User: The target is a putative endonuclease from Pseudomonadota.

Target sequence: MLGGWVYIMTNRPDGTLYIGVTSDLPRRIWEHREGVIDGFTKRYGLKRLVYVERYDDIATALQREKNLKHWSRAWKVALILKANPHWNDLYEQLM

Starting minibinder: MKNYNKEELKELLEIVKAFYEDSKIEVKEIAKEEGYSKEEAEEYRKDSLSNILAIYDEIKELAAQ

Predicted structure:
């Protein structure tokens, strides 16, 4: 059965942010990095995964992503810094 | 991980559809808050809808089993 993931992509530390939700985190991040999804992340080269949250229930993840993307930028940055102060790309850890 | 029976999967599809429809509208609100141009807001919307559609399609496949 599927859970869900809420994640944040960026192009550089303190850069442009994209908040997303997926049922398959490794595949979705790979798609962003390869530029196979037309849109904001491809246009601005948002290839660095800097934040993740895992939920057992995909509906909970959907609600969380909806809430989180309406946060101020300052709050989103603070959330990232608390978990990932150096803005490391977390993609290799998915492997 | 939460297990869903067939009835729960059908209900989940309606929930996900509601998130999809909300995401179509919320682009205007995000663009105001972030100061995105109209083009940037539309690009953001594309990514958001793509994410939700992928989730919807996966649940639909599970419900068809």
């Amino acid at each position: 059965m599927l859970g869900g993931w809420v994640y944040i992509m960026t192009n550089r530390p303190d850069g442009t942010l994209y908040i997303g939700v997926t049922s398959d985190l490794p595949r979705r991040i790979w798609e962003h990095r390869e530029g196979v999804i037309d849109g904001f992340t491809k246009r601005y080269g948002l290839k660095r995964l800097v934040y993740v949250e895992r939920y057992d229930d995909i509906a909970t993840a959907l609600q969380r992503e909806k809430n989180l993307k309406h946060w101020s930028r300052a709050w989103k940055v603070a959330l990232i810094l608390k978990a990932n102060p150096h803005w490391n790309d977390l993609y290799e850890q998915l492997m | 991980m939460k297990n869903y029976n067939k009835e729960e999967l059908k209900e989940l599809l309606e929930i996900v559809k509601a998130f999809y429809e909300d995401s179509k509208i919320e682009v205007k609100e995000i663009a105001k808050e972030e100061g995105y141009s109209k083009e940037e807001a539309e690009e953001y919307r594309k990514d958001s809808l793509s994410n939700i559609l992928a989730i919807y399609d996966e649940i639909k496949e599970l419900a068809a089993q």

Expert: All structures and binding effects here are computed predictions, and it would take experiments to confirm them.

User: Binder E39, in helix 2, rests against target R43 and forms a salt bridge with it. What is the impact of E39P on binding strength?

Expert: Predicted binding is essentially unaffected, so the starting design remains the running best. Proline has no lasting contact with the target, while binder E34 gains a salt bridge to target R73 and binder Y36 a hydrogen bond to the target's L17 backbone. These may offset the loss, or the original pairing may be worth little.

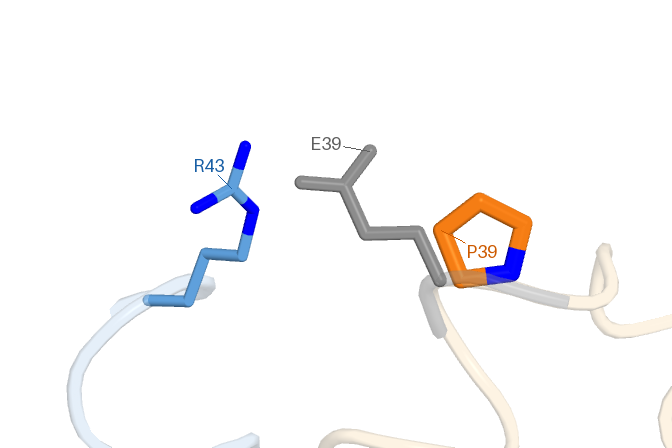
E39P beside target R43, with the old side chain gray, the new one orange and target residues blue. Here and below, any dashes link polar atoms that lie close in one sampled model; a bond that most other predictions lack is treated as absent in the text.

User: In helix 1, binder F19 lies against target L62, Q63 and K66. Would F19Q be a step backward?

Expert: No, the prediction is more like standing still, and the mutant is set aside. Glutamine still touches target L62 and K66, and hydrogen-bonds to E65 and the L62 backbone. Binder E26 loses its salt bridge to target K66. The new polar contacts seem roughly to repay what is lost.

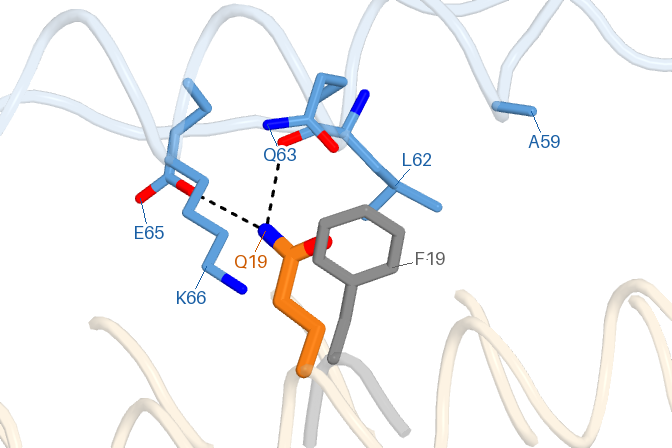
F19Q among target L62, Q63, E65 and K66.

User: Binder I30, also in helix 1, leans on target K69 and H70. Would I30A tighten or loosen the grip?

Expert: Loosen it, by the prediction, so I30 stays. Alanine reaches target K69 but no longer H70, and hydrogen bonds shift elsewhere. A methyl group is probably too small to cover this patch.

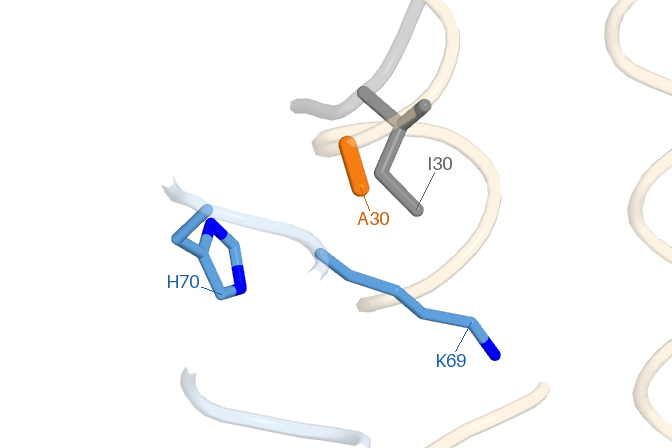
I30A next to target K69 and H70.

User: The binder's M1, in its opening loop, touches the target's own M1. How does M1V affect binding?

Expert: Computed binding is about the same, and the running best is unchanged. Valine keeps that contact, and binder K2 adds a salt bridge to target D57. Either nonpolar side chain appears adequate at this end of the chain.

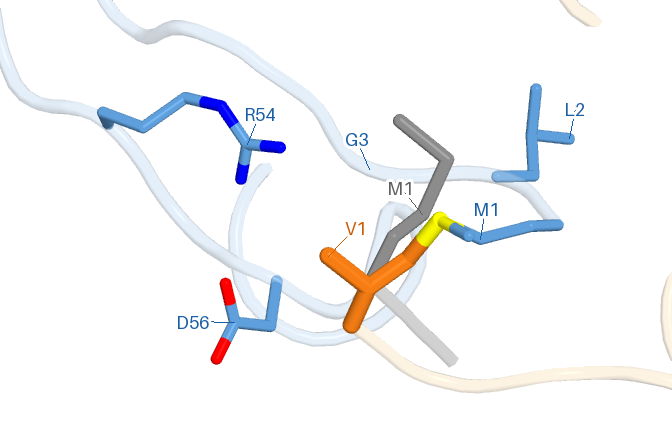
M1V near target M1, L2, G3 and D56.

User: Binder S48, in helix 2, hydrogen-bonds through its backbone to target Y18. Would S48V set the binder back?

Expert: No, it is predicted to stay level, so serine remains in the running best. Valine preserves the backbone bond and adds side-chain contact with target Y18, but binder F19 and K46 lose touch with target Q63 and G39, respectively. The gains and losses may cancel.

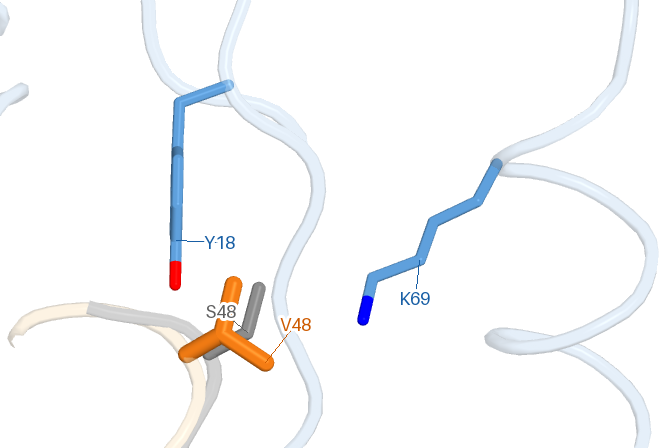
S48V with target Y18 and K69.

User: Binder E34, in helix 1, forms a salt bridge with target K76. Would E34D tighten or loosen the hold?

Expert: Neither, likely: modelled binding is similar, and E34 stays. The shorter aspartate still pairs with target K76, which suggests either acid can serve. Binder E43 loses its salt bridge to target R43 at no evident cost.

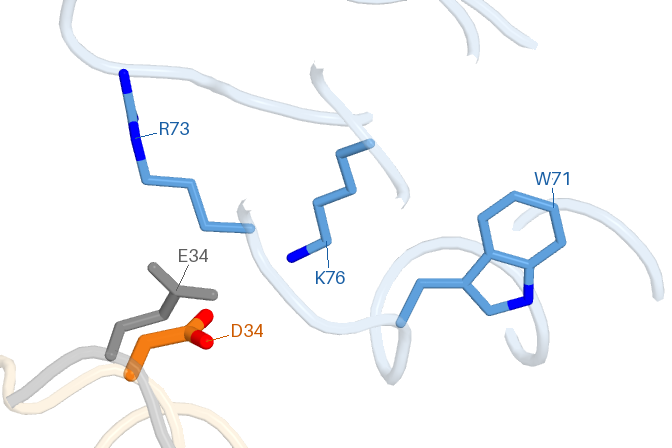
E34D alongside target W71, R73 and K76.

User: Binder I55, in helix 2, nestles against target V21, T22 and I58. Identify the impact of I55S.

Expert: Predicted binding strength falls sharply, and the substitution is rejected. The mutant cannot be placed reliably on the target, so its contacts are unknown. A small polar serine probably removes a hydrophobic anchor.

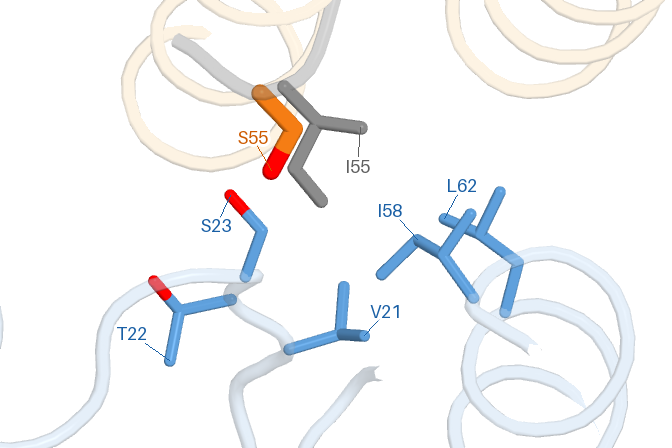
I55S with target V21, T22, I58 and L62.

User: Binder N51, in helix 2, hydrogen-bonds to target Y7, Y18, R28 and the V21 backbone. Would N51Y be a step backward?

Expert: Yes, predicted binding worsens greatly, so N51 stays. Tyrosine presses against target Y18, R28, H32 and I37 but makes none of those hydrogen bonds. Binder E43 also loses its backbone bond to target F40. The compact amide, both donor and acceptor, seems to fit a polar network that a bulky ring cannot satisfy.

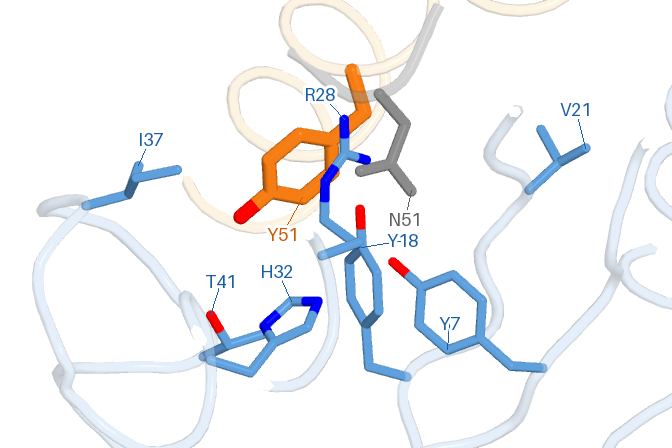
N51Y amid target Y7, Y18, V21, R28, H32 and I37.

User: Back at binder E39, which pairs with target R43, would E39R tighten or loosen the grip?

Expert: Neither, the prediction suggests, and it is not adopted. Arginine puts a positive charge near target R43, while binder E34 gains a salt bridge to target R73. With both proline and charge reversal tolerated, position 39 probably contributes little.

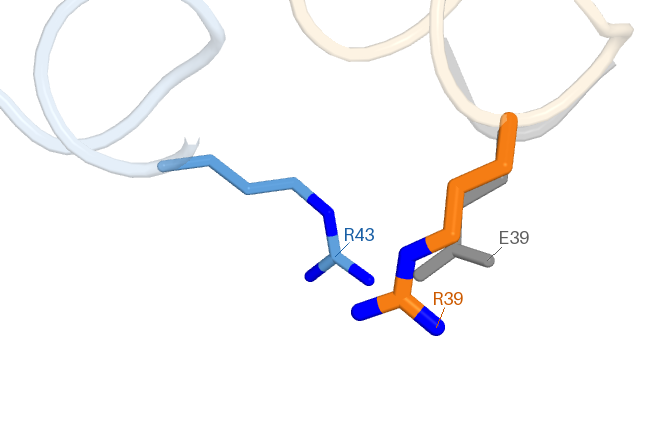
E39R beside target R43.

User: Binder Y36, in the loop between the helices, sits against target F40. What does Y36M do to binding strength?

Expert: It is expected to be largely unaffected, so Y36 stays. Methionine also meets target F40, suggesting that a flexible nonpolar chain can stand in for the ring.

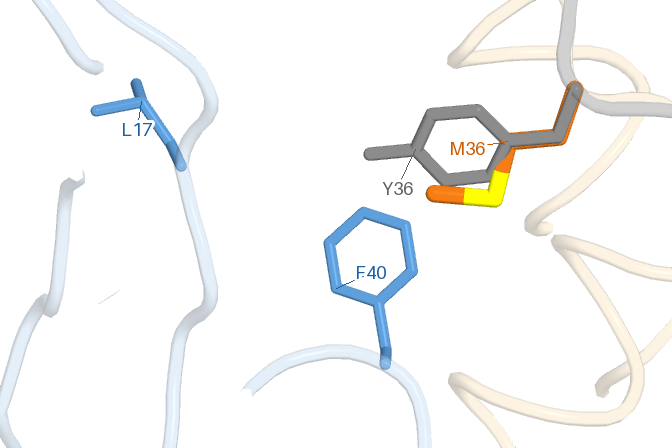
Y36M near target L17 and F40.

User: Binder F19 still contacts target L62, Q63 and K66. Would F19R be a step backward?

Expert: No, a predicted step forward, and this mutant becomes the running best. Arginine forms a salt bridge with target E65 and lies along K66. That pairing plausibly outweighs the nearby positive charge of target K69 and the lost bridge between binder E26 and target K66. Glutamine also reaches target E65 but brings no net gain, so the charge may be what matters.

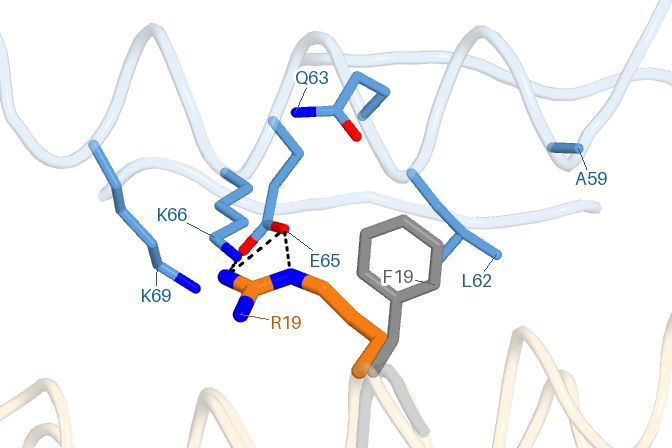
F19R among target L62, E65, K66 and K69.

User: With F19R in place, binder N51 still hydrogen-bonds to target Y7, Y18, R28 and V21. Would N51R tighten or loosen the hold?

Expert: Loosen it severely, according to the prediction, so it is dropped. Arginine merely lies against target R28, the hydrogen bonds vanish, and binder S50 loses its own bond to that residue. As with tyrosine, a larger side chain apparently cannot reproduce asparagine's geometry.

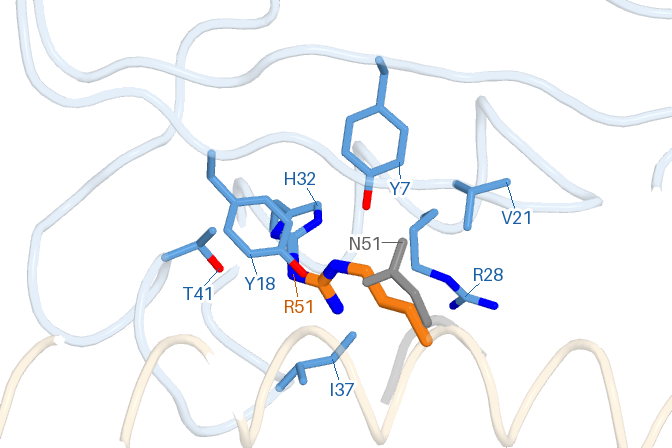
N51R amid target Y7, Y18, V21 and R28.

User: In the running best, binder Y36 touches target F40 and hydrogen-bonds to the L17 backbone. Identify the impact of Y36L.

Expert: Computed binding strength hardly changes, and tyrosine is retained. Leucine keeps the contact with target F40 and gives up the bond to L17. Nonpolar contact looks like this position's main job.

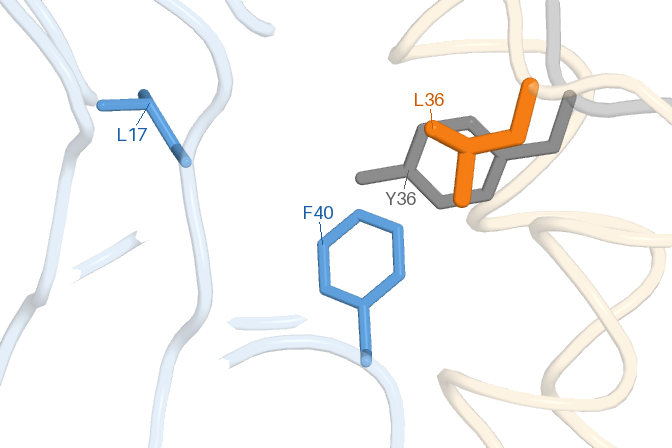
Y36L next to target L17 and F40.

User: Would Y36R, replacing that same tyrosine beside target L17 and F40, be a step backward?

Expert: Yes, modelled binding worsens, and Y36 stays. Arginine keeps both the bond to target L17 and the contact with F40, so these contacts do not explain the drop. Since methionine and leucine are tolerated, the cost may come from partly burying a charge.

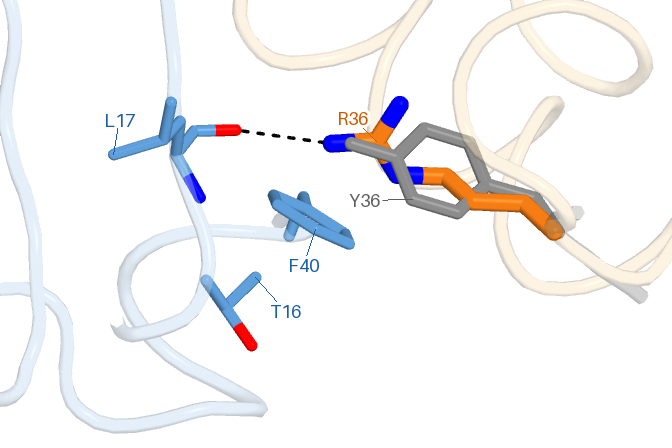
Y36R with target T16, L17 and F40.

User: Binder M1 now touches target M1 and L2. Would M1V tighten or loosen the grip in this background?

Expert: Likely neither: the prediction is level again, and methionine stays. Valine touches only target M1, while binder L62 picks up target L2 and binder K2 pairs with target D57. These may make up for the shorter side chain.

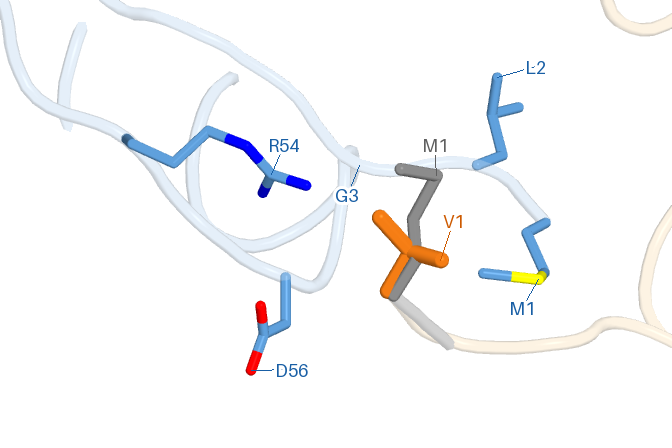
M1V beside target M1, L2, G3 and D56.

User: Binder I59, in helix 2, rests on target L2. What is the impact of I59V?

Expert: Predicted binding strength increases, making F19R+I59V the running best. Valine only grazes target L2, but binder L62 now reaches it, and binder K2 forms a salt bridge with target D57. Trimming the side chain may let its neighbors settle closer. However, M1V brings those same contacts without a gain, so they are not a full explanation.

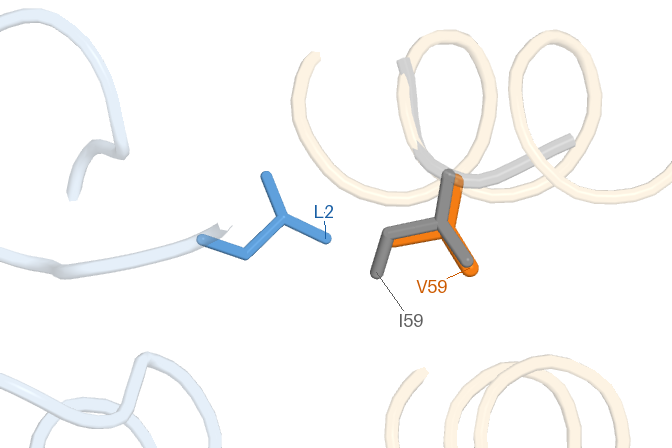
I59V next to target L2.

User: Binder E43, in helix 2, contacts target G39, F40 and R43, with a backbone hydrogen bond to F40 and a salt bridge to R43. It also sits near the target's negative D38. Would E43D set the binder back?

Expert: No, it is expected to stand still, and E43 is kept. Aspartate holds the backbone bond and salt bridge and avoids target D38, but lies less snugly against R43. The main interactions seem to survive with either acid.

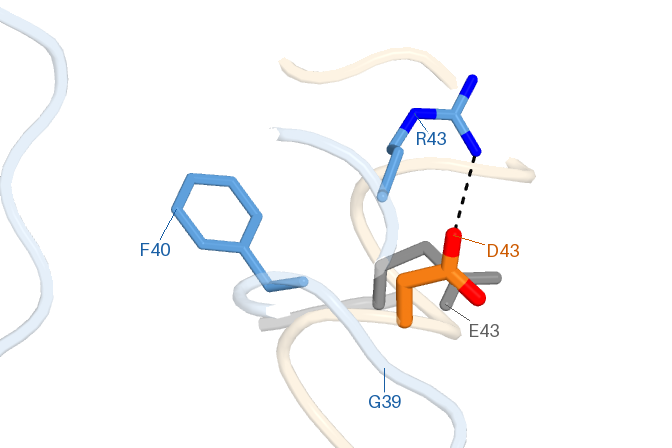
E43D alongside target G39, F40 and R43.

User: Binder E26, in helix 1, touches and hydrogen-bonds to target H70, close to the like-charged target E65. Would E26K tighten or loosen the grip?

Expert: Loosen it, in the prediction, so E26 stays. Lysine finds no stable partner, and binder R19 loses contact with target L62. Target K66 and K69 probably make this spot unwelcoming to a positive charge, despite the nearby acid.

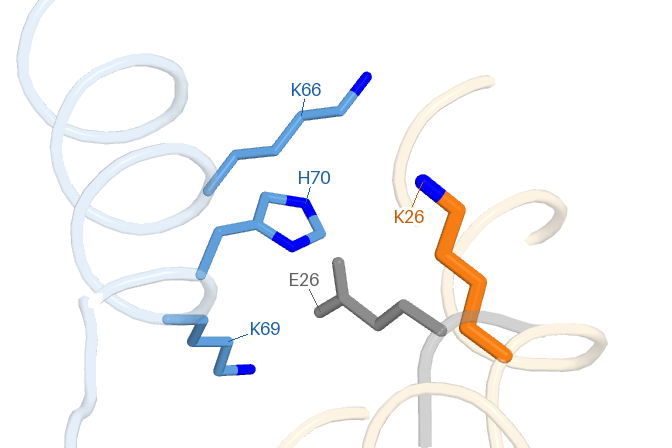
E26K near target K66, K69 and H70.

User: Binder S48 now hydrogen-bonds to target K69, besides its backbone bond to target Y18. How does S48V affect binding on top of F19R+I59V?

Expert: Computed binding strength increases, and the substitution is carried forward. Valine keeps the backbone bond and settles against target Y18, while binder E26 gains a salt bridge with target K69. Removing the hydroxyl may free that lysine to change partners. The starting design already has this bridge, which could explain why S48V is neutral there.

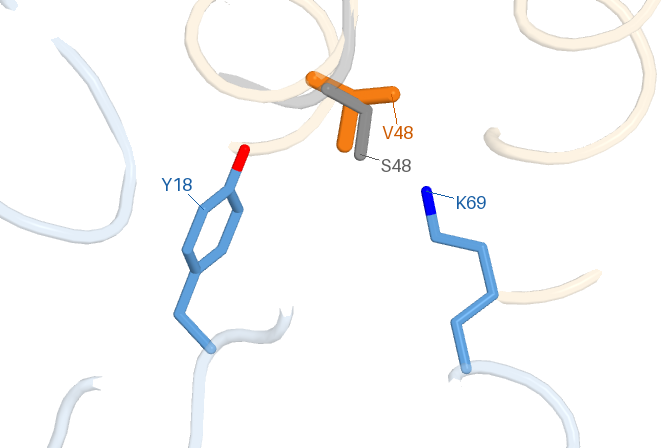
S48V beside target Y18 and K69.

User: Which design is best overall?

Expert: F19R+S48V+I59V, which is predicted to bind far better than the start and has a confidently modelled interface.

Its sequence: MKNYNKEELKELLEIVKARYEDSKIEVKEIAKEEGYSKEEAEEYRKDVLSNILAIYDEVKELAAQ

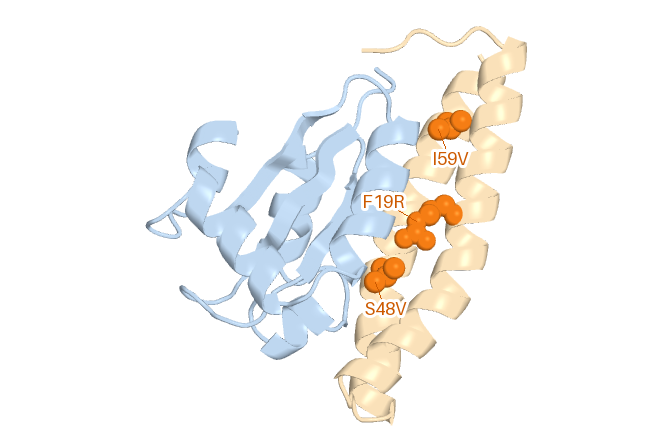
The whole final complex, with the target pale blue, the binder pale orange and the side chains from F19R+S48V+I59V as orange spheres.

User: What does this target want from a binder?

Expert: The predictions favor, above all, a helix 2 with asparagine at 51, hydrogen-bonded to target Y7, Y18, R28 and V21, and a hydrophobic isoleucine at 55 against target V21, T22 and I58. Binder D47 also bonds to target F40 and T41, though no mutant tests it. Valine is favored at binder 59 with R19 present, and at 48 once both are in place.

On helix 1, they favor arginine at 19 facing target E65, glutamate at 26 beside target K69 and H70, and isoleucine's bulk at 30. Binder position 36 suits an aromatic or nonpolar side chain against target F40, while binder positions 1, 34, 39 and 43 tolerate the substitutions tried.

In the binder, the predictions argue against bulky replacements at 51, a small polar residue at 55, truncation at 30, and positive charge at 26 or 36.